Minibinder design against an intein N-terminal splicing region

A phenylalanine on one of the target's strands lay at the middle of the binding site, with other aromatic residues and several acidic side chains around it. The target was the intein N-terminal splicing region from Anaeromicropila populeti, possibly a single domain of it, and the binder was a 67-residue minibinder. All structures and effects described here come from prediction, so real binding may differ.

Target sequence: MNGGCFVAGTLVLTEDGQKPIEEVKAGDIVQSENPETGEKACKKVVRTFVHMKDELIHVWIAGEEIITTREHPFYVEGEGFVGADDLQRGDRVRLECGKQALVEQVTVEKLTNMVKVYNFEVEDFHTYYDTSITIVYNDSITSYRSNTL

Starting binder sequence: MKITKVPYIDKDGELRIGYQLEFRGNKYLIYKSKKGRWAVLPEDPEKSAFAEQIQAYYIALEFVANQ

Predicted complex (target, then binder):
Amino acid sequence: MNGGCFVAGTLVLTEDGQKPIEEVKAGDIVQSENPETGEKACKKVVRTFVHMKDELIHVWIAGEEIITTREHPFYVEGEGFVGADDLQRGDRVRLECGKQALVEQVTVEKLTNMVKVYNFEVEDFHTYYDTSITIVYNDSITSYRSNTL
Amino acid sequence: MKITKVPYIDKDGELRIGYQLEFRGNKYLIYKSKKGRWAVLPEDPEKSAFAEQIQAYYIALEFVANQ
């Protein structure tokens, strides 16, 4: 399990601001959160991953577009975590900042040619933030298993 | 980590069947909502870190895929 992946241009929160995910390299320092304690700290990128996908999910929330893979979770108010491919217009989702926003549109893009999607592993906490308002989790222990669902 | 079949009361007060995931001392309901989609609901979202809840979601997703 390696969590959801993101297209090039997706911005990641680093120690110094925002960086496109495709430019993230091993040794970069990103903002992270310990899943066991909630501690926030900057942590080092251990390695990066590139996958090829022929399907992307476009989610419009709070005036922003998140382009991700089917399995990326969103917390729907009154319901719980739901995968990106199952979101619907009108769903009310919780943002990492604690606020709520309405899902404005969800579309599935089927591609004739595969495109690159990106993820990376962070030391110690195994998490990072994309600037699209969500936490992305990638656990190094789960990475030695298959990263397909 | 343990997943068991459990009854639960939905938002309309009706008895339904779902699955309980117990993970790191916290409980999560895995169920098919009235919108016809699988959802993973932390029993007490204030007792676990958001990042742990995300881990629980992926565990639940794998479980659902194997049903």

In the starting complex, the binder's fourth strand ran alongside target residues E79 to V82, with binder V40 hydrogen bonded backbone to backbone with that central phenylalanine, F81. The binder's helix lay across target P35, P73, F81, I135 and Y137. Each round was built on and compared with the baseline, the best design up to that point.

Round 1. R37K, in the binder's fourth strand, left predicted affinity about the same. The arginine had formed salt bridges with target E79 and D91 and touched V82 and D86. The pose shifted, and the lysine lay against target D85 and D86, pairing with D85. One set of acidic partners seemed to have been traded for another of similar worth, and the starting design remained the baseline.

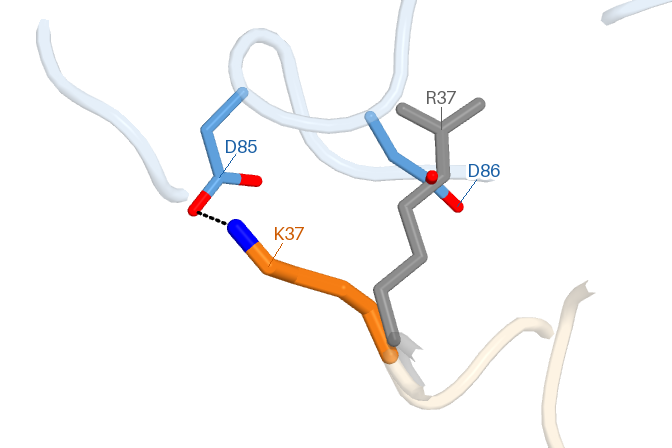
R37K beside target D85 and D86, with the old binder laid onto the new pose, the old side chain in gray, the new one in orange and target residues in blue. Here and below, any dashes link polar atoms that lie close in one sampled model; the description keeps to bonds found in a majority of the models.

Round 2. With A39R, on the same strand, the modelled interaction got stronger. The alanine had only rested against target E79, whereas the arginine formed salt bridges with E79 and D86 and packed on V82. The pose shifted too, giving binder K11 a salt bridge to target E79 and moving binder S33's hydrogen bond from E79 to D86. A long, positive side chain probably suited the space between these acids. A39R entered the baseline.

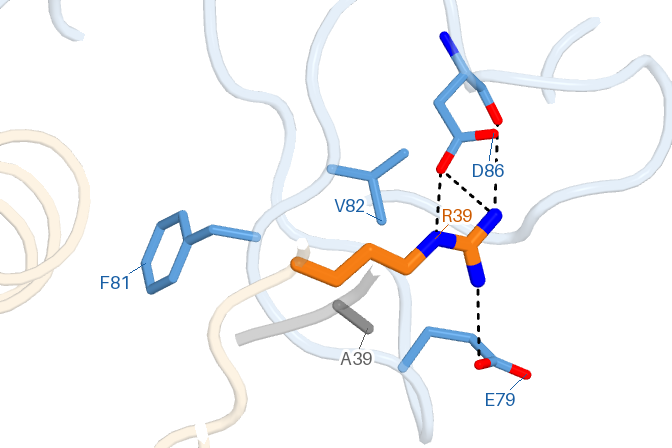
A39R with target E79, F81, V82 and D86.

Round 3. F50R, in the binder's helix, increased predicted affinity. The phenylalanine had packed against target Y75, F81, R94 and I135. The arginine kept the contact with F81 and added a salt bridge to target E96. Its long stem could lie against a ring while its tip reached an acid, which apparently outweighed the packing given up. F50R was carried forward alongside A39R.

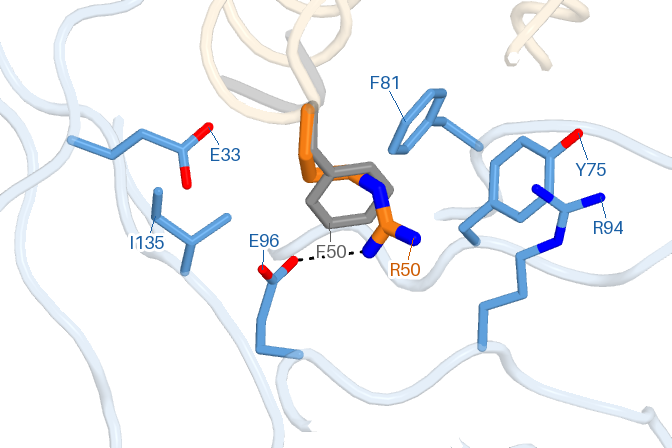
F50R among target E33, Y75, F81, R94, E96 and I135.

Round 4. R39G weakened the modelled interaction. With no side chain, this strand position only grazed target F81 and V82, and the salt bridges to E79 and D86 disappeared. Binder Y31 also lost its hydrogen bond to the side chain of target E79. New contacts from binder K35 evidently did not compensate, and the baseline kept R39.

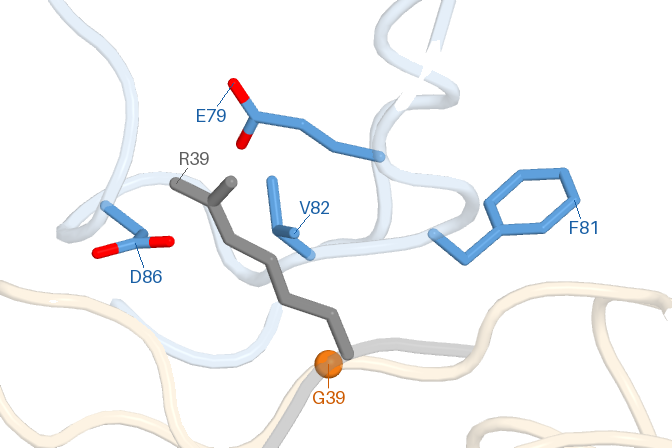
R39G with target E79, F81, V82 and D86.

Round 5. R37K, now on the updated baseline, made no appreciable difference to predicted affinity. By this stage the binder's arginine already lay against target D85 and D86 and formed a salt bridge with D85, and the lysine did the same. Either positive residue seemed adequate, and R37 stayed.

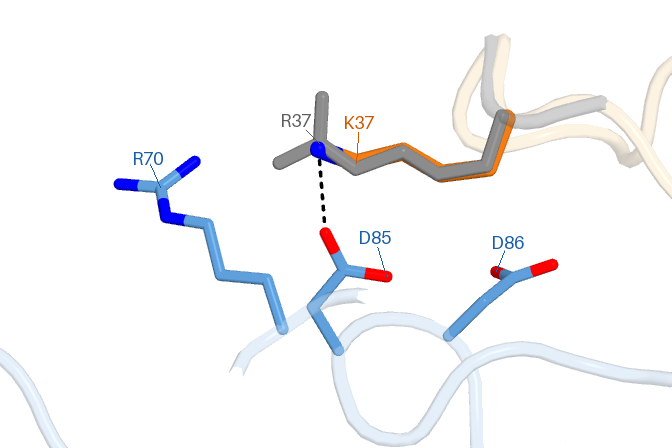
R37K near target R70, D85 and D86.

Round 6. After A49K, in the loop before the binder's helix, the modelled interaction was about as strong as before. The alanine had just brushed the target around P35, while the lysine packed on target P35, T37 and G38 without finding a salt bridge. Meanwhile binder R24 lost its pairing with target E36, and binder E52 came close to that same acid. Gains and losses may have cancelled, and the substitution was not kept.

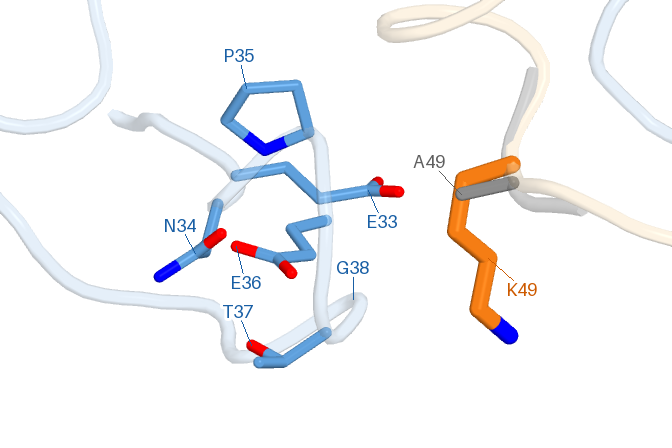
A49K beside the target segment from E33 to G38.

Round 7. R24L, in a binder loop, left predicted affinity essentially unchanged. The arginine had both packed against target E36 and formed a salt bridge with it, and the leucine retained only the packing. That charge pair therefore appeared to contribute little, as is common where water competes for charged groups. The baseline stood.

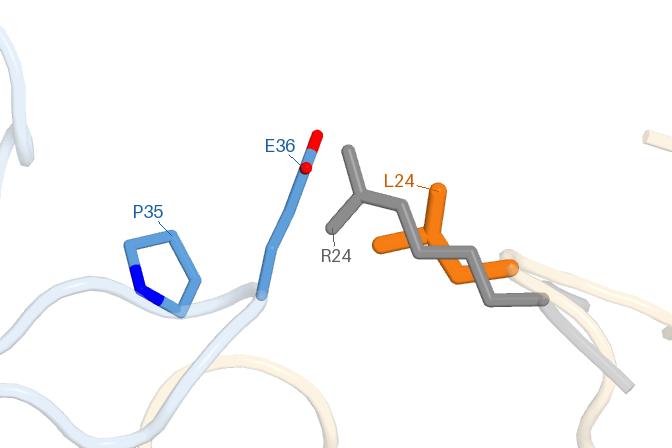
R24L next to target P35 and E36.

Round 8. Predicted affinity decreased with L61A/E62K, toward the end of the binder's helix. L61 had made only slight contact with target E71, and E62 with target R145, and neither replacement held a steady contact. Such small losses did not readily explain the result. Placing a positive charge near target R145 might have contributed, but neither substitution was tested alone. Both were dropped.

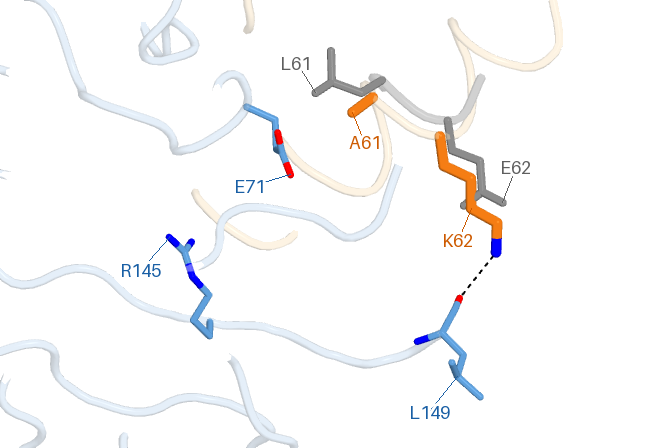
L61A/E62K near target E71, R145 and L149.

Round 9. Y57R, in the binder's helix, made the modelled interaction much weaker. The tyrosine had packed on target P73 and F81 while hydrogen bonding to the backbone of E71. The arginine instead bonded to the backbone of target F81 and lay against F81 and V82. The pose shifted, and binder Y31 lost its hold on the backbone of target E79. A flat ring with a polar tip probably fitted here in a way that a flexible, charged chain could not, so Y57 was retained.

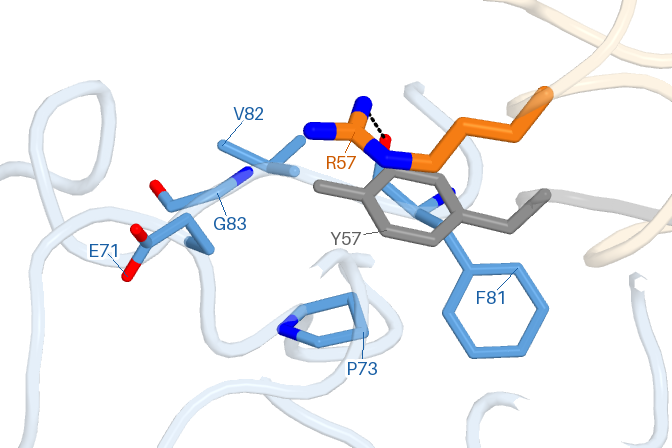
Y57R with target E71, P73, F81, V82 and G83.

Round 10. Predicted affinity decreased sharply with Q53R, one helical turn earlier. Both glutamine and arginine packed on target F81, but binder P42 and R50 lost their contacts with that ring. The larger side chain may have crowded these neighbors, or its charge may have repelled binder R50. The substitution was discarded.

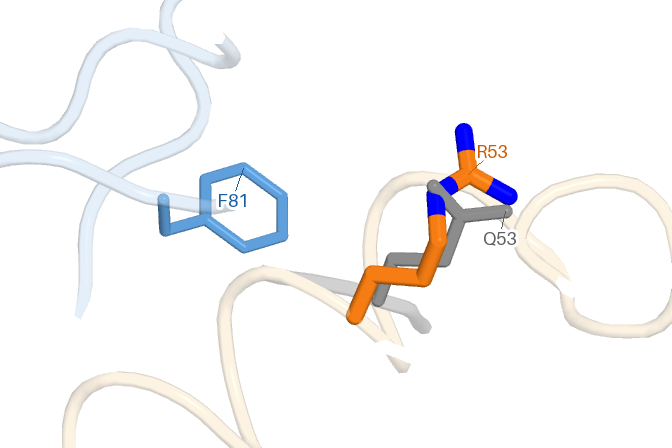
Q53R against target F81.

Round 11. V40Y, in the binder's fourth strand, greatly weakened the modelled interaction. The backbone hydrogen bond to target F81 survived, and the tyrosine added packing on that residue. Nearby, however, binder S33 and R39 lost hydrogen bonds to target D86, and binder R37 moved from target D85 toward D86. The bulky ring may have disturbed how the strand was seated. The baseline kept valine.

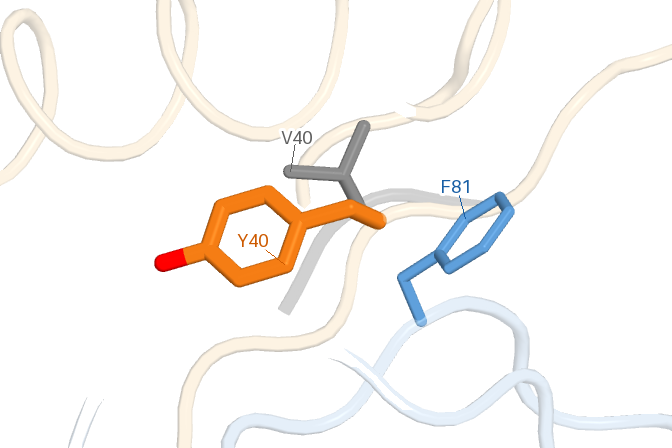
V40Y against target F81.

Round 12. R39W brought a large decrease in predicted affinity. The tryptophan packed on target E79, V82 and D86 and hydrogen bonded to D86, but could not reproduce the arginine's salt bridges. Together with the alanine and glycine results, this suggested that the position needed positive charge, and that a bulky neutral ring was especially ill suited to lying between the acids. R39 stayed again.

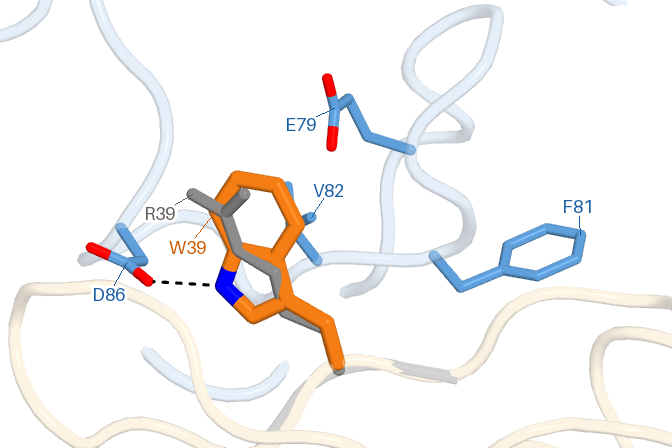
R39W with target E79, F81, V82 and D86.

Round 13. The modelled interaction got weaker with Y31L/R50H. In the binder's third strand, leucine lost the tyrosine's hydrogen bonds to target E79 and made no lasting contact. In the helix, histidine packed on target F81, E96 and I135, but offered E96 a hydrogen bond in place of a salt bridge. Binder R39 also lost its grip on target D86. Either substitution could have been responsible, and neither was kept.

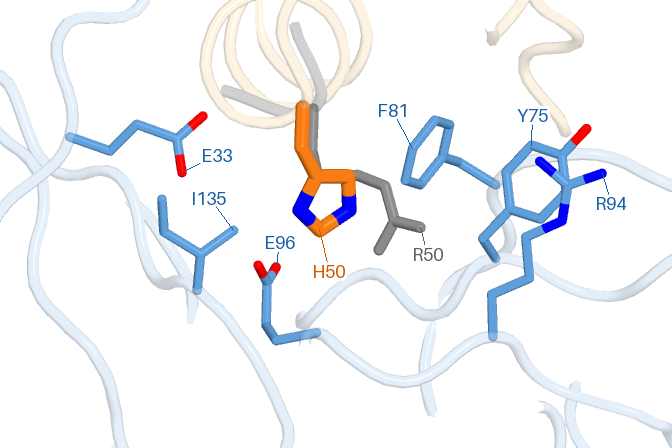
R50H among target E33, Y75, F81, R94, E96 and I135.

Round 14. K11Y/I54V increased predicted affinity. In a binder loop, tyrosine gave up the lysine's salt bridge to target E79 and had no steady partner. In the helix, valine kept the isoleucine's packing on target F81 and I135 and also touched Y137. The smaller side chain may have let the helix settle more snugly, though the contacts gave no clear explanation and the two effects could not be separated. Both substitutions joined the baseline.

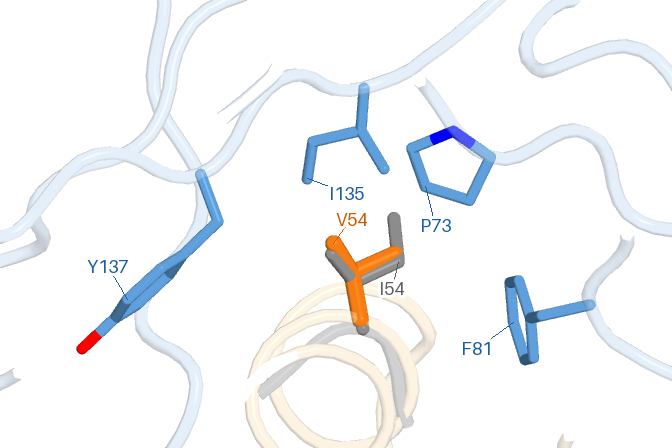
I54V with target P73, F81, I135 and Y137.

Round 15. With V40Y/A51N, predicted affinity decreased steeply, and the complex could no longer be placed with confidence. In the baseline, binder V40 had paired with the backbone of target F81, while A51, near the start of the helix, sat against target E33 and P35. No new contacts could be trusted. V40Y had already been damaging alone, so the part played by A51N remained unknown. The pair was set aside.

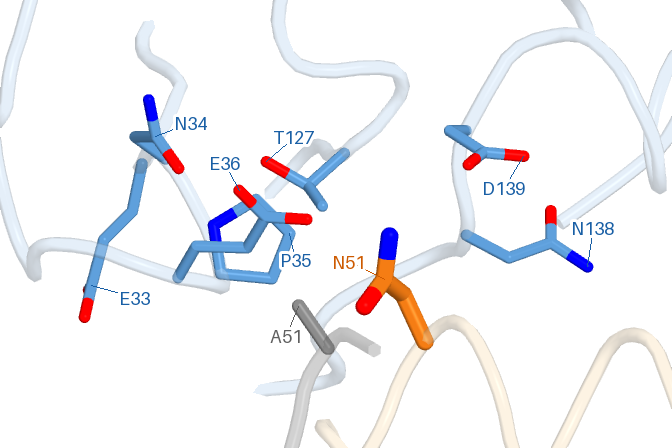
A51N near target E33, N34, P35, E36 and T127.

Round 16. Q53M/Y58F, both in the binder's helix, weakened the modelled interaction. Methionine packed on target F81 much as glutamine had. Phenylalanine stayed against target G3 and P73 and touched N2, but lost the tyrosine's contact with Y137 and its hydrogen bond to the backbone of G4. The missing hydroxyl was a plausible cause, although a cost from Q53M could not be excluded. The baseline did not change.

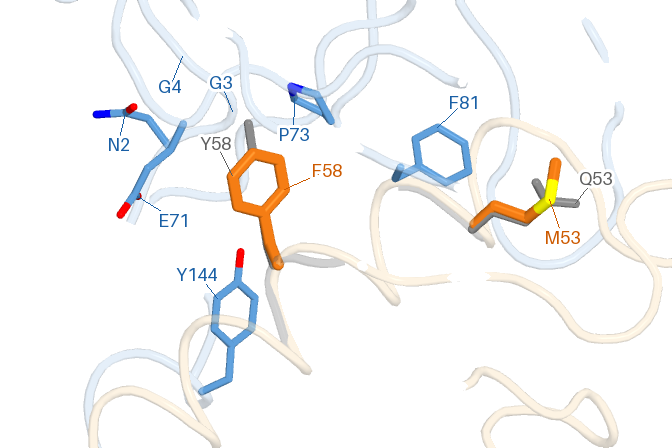
Q53M/Y58F with target N2, G3, G4, P73 and F81.

The best design overall came from round 14 and carried K11Y/A39R/F50R/I54V. Its predicted affinity was far higher than that of the starting binder, and its interface was modelled with confidence.

Final binder sequence: MKITKVPYIDYDGELRIGYQLEFRGNKYLIYKSKKGRWRVLPEDPEKSARAEQVQAYYIALEFVANQ

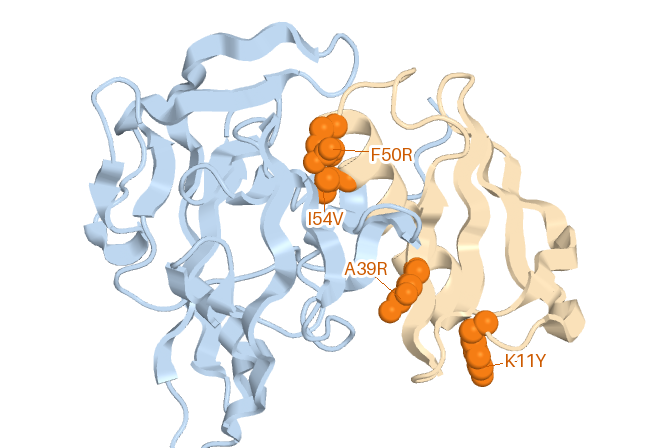
The whole final complex, with the target in pale blue, the binder in pale orange and the side chains that differ from the start as orange spheres.

For this target, the predictions favored a binder that surrounded F81 closely and met the neighboring acids with positive charge. On the binder's strand, that meant a compact valine at 40, paired with the backbone of target F81, and arginine at 39, spanning target E79 and D86. On the helix, it meant arginine at 50 to reach target E96, and tyrosine at 57 to cover target P73 and F81 while bonding to the backbone of E71. Glutamine at 53 and a modest hydrophobic residue at 54 completed the packing. Valine at 54 and the hydrogen-bonding tyrosines at 31 and 58 were supported only by paired substitutions, so their individual value was less certain.

The binder had more freedom at 24, 49 and 37, where arginine and lysine served about equally. The predictions argued against a neutral residue at 39, a bulky ring at 40 and arginine at 53 or 57. Added positive charge paid off where it found an acidic partner on the target, and extra contact alone was no guarantee of higher predicted affinity.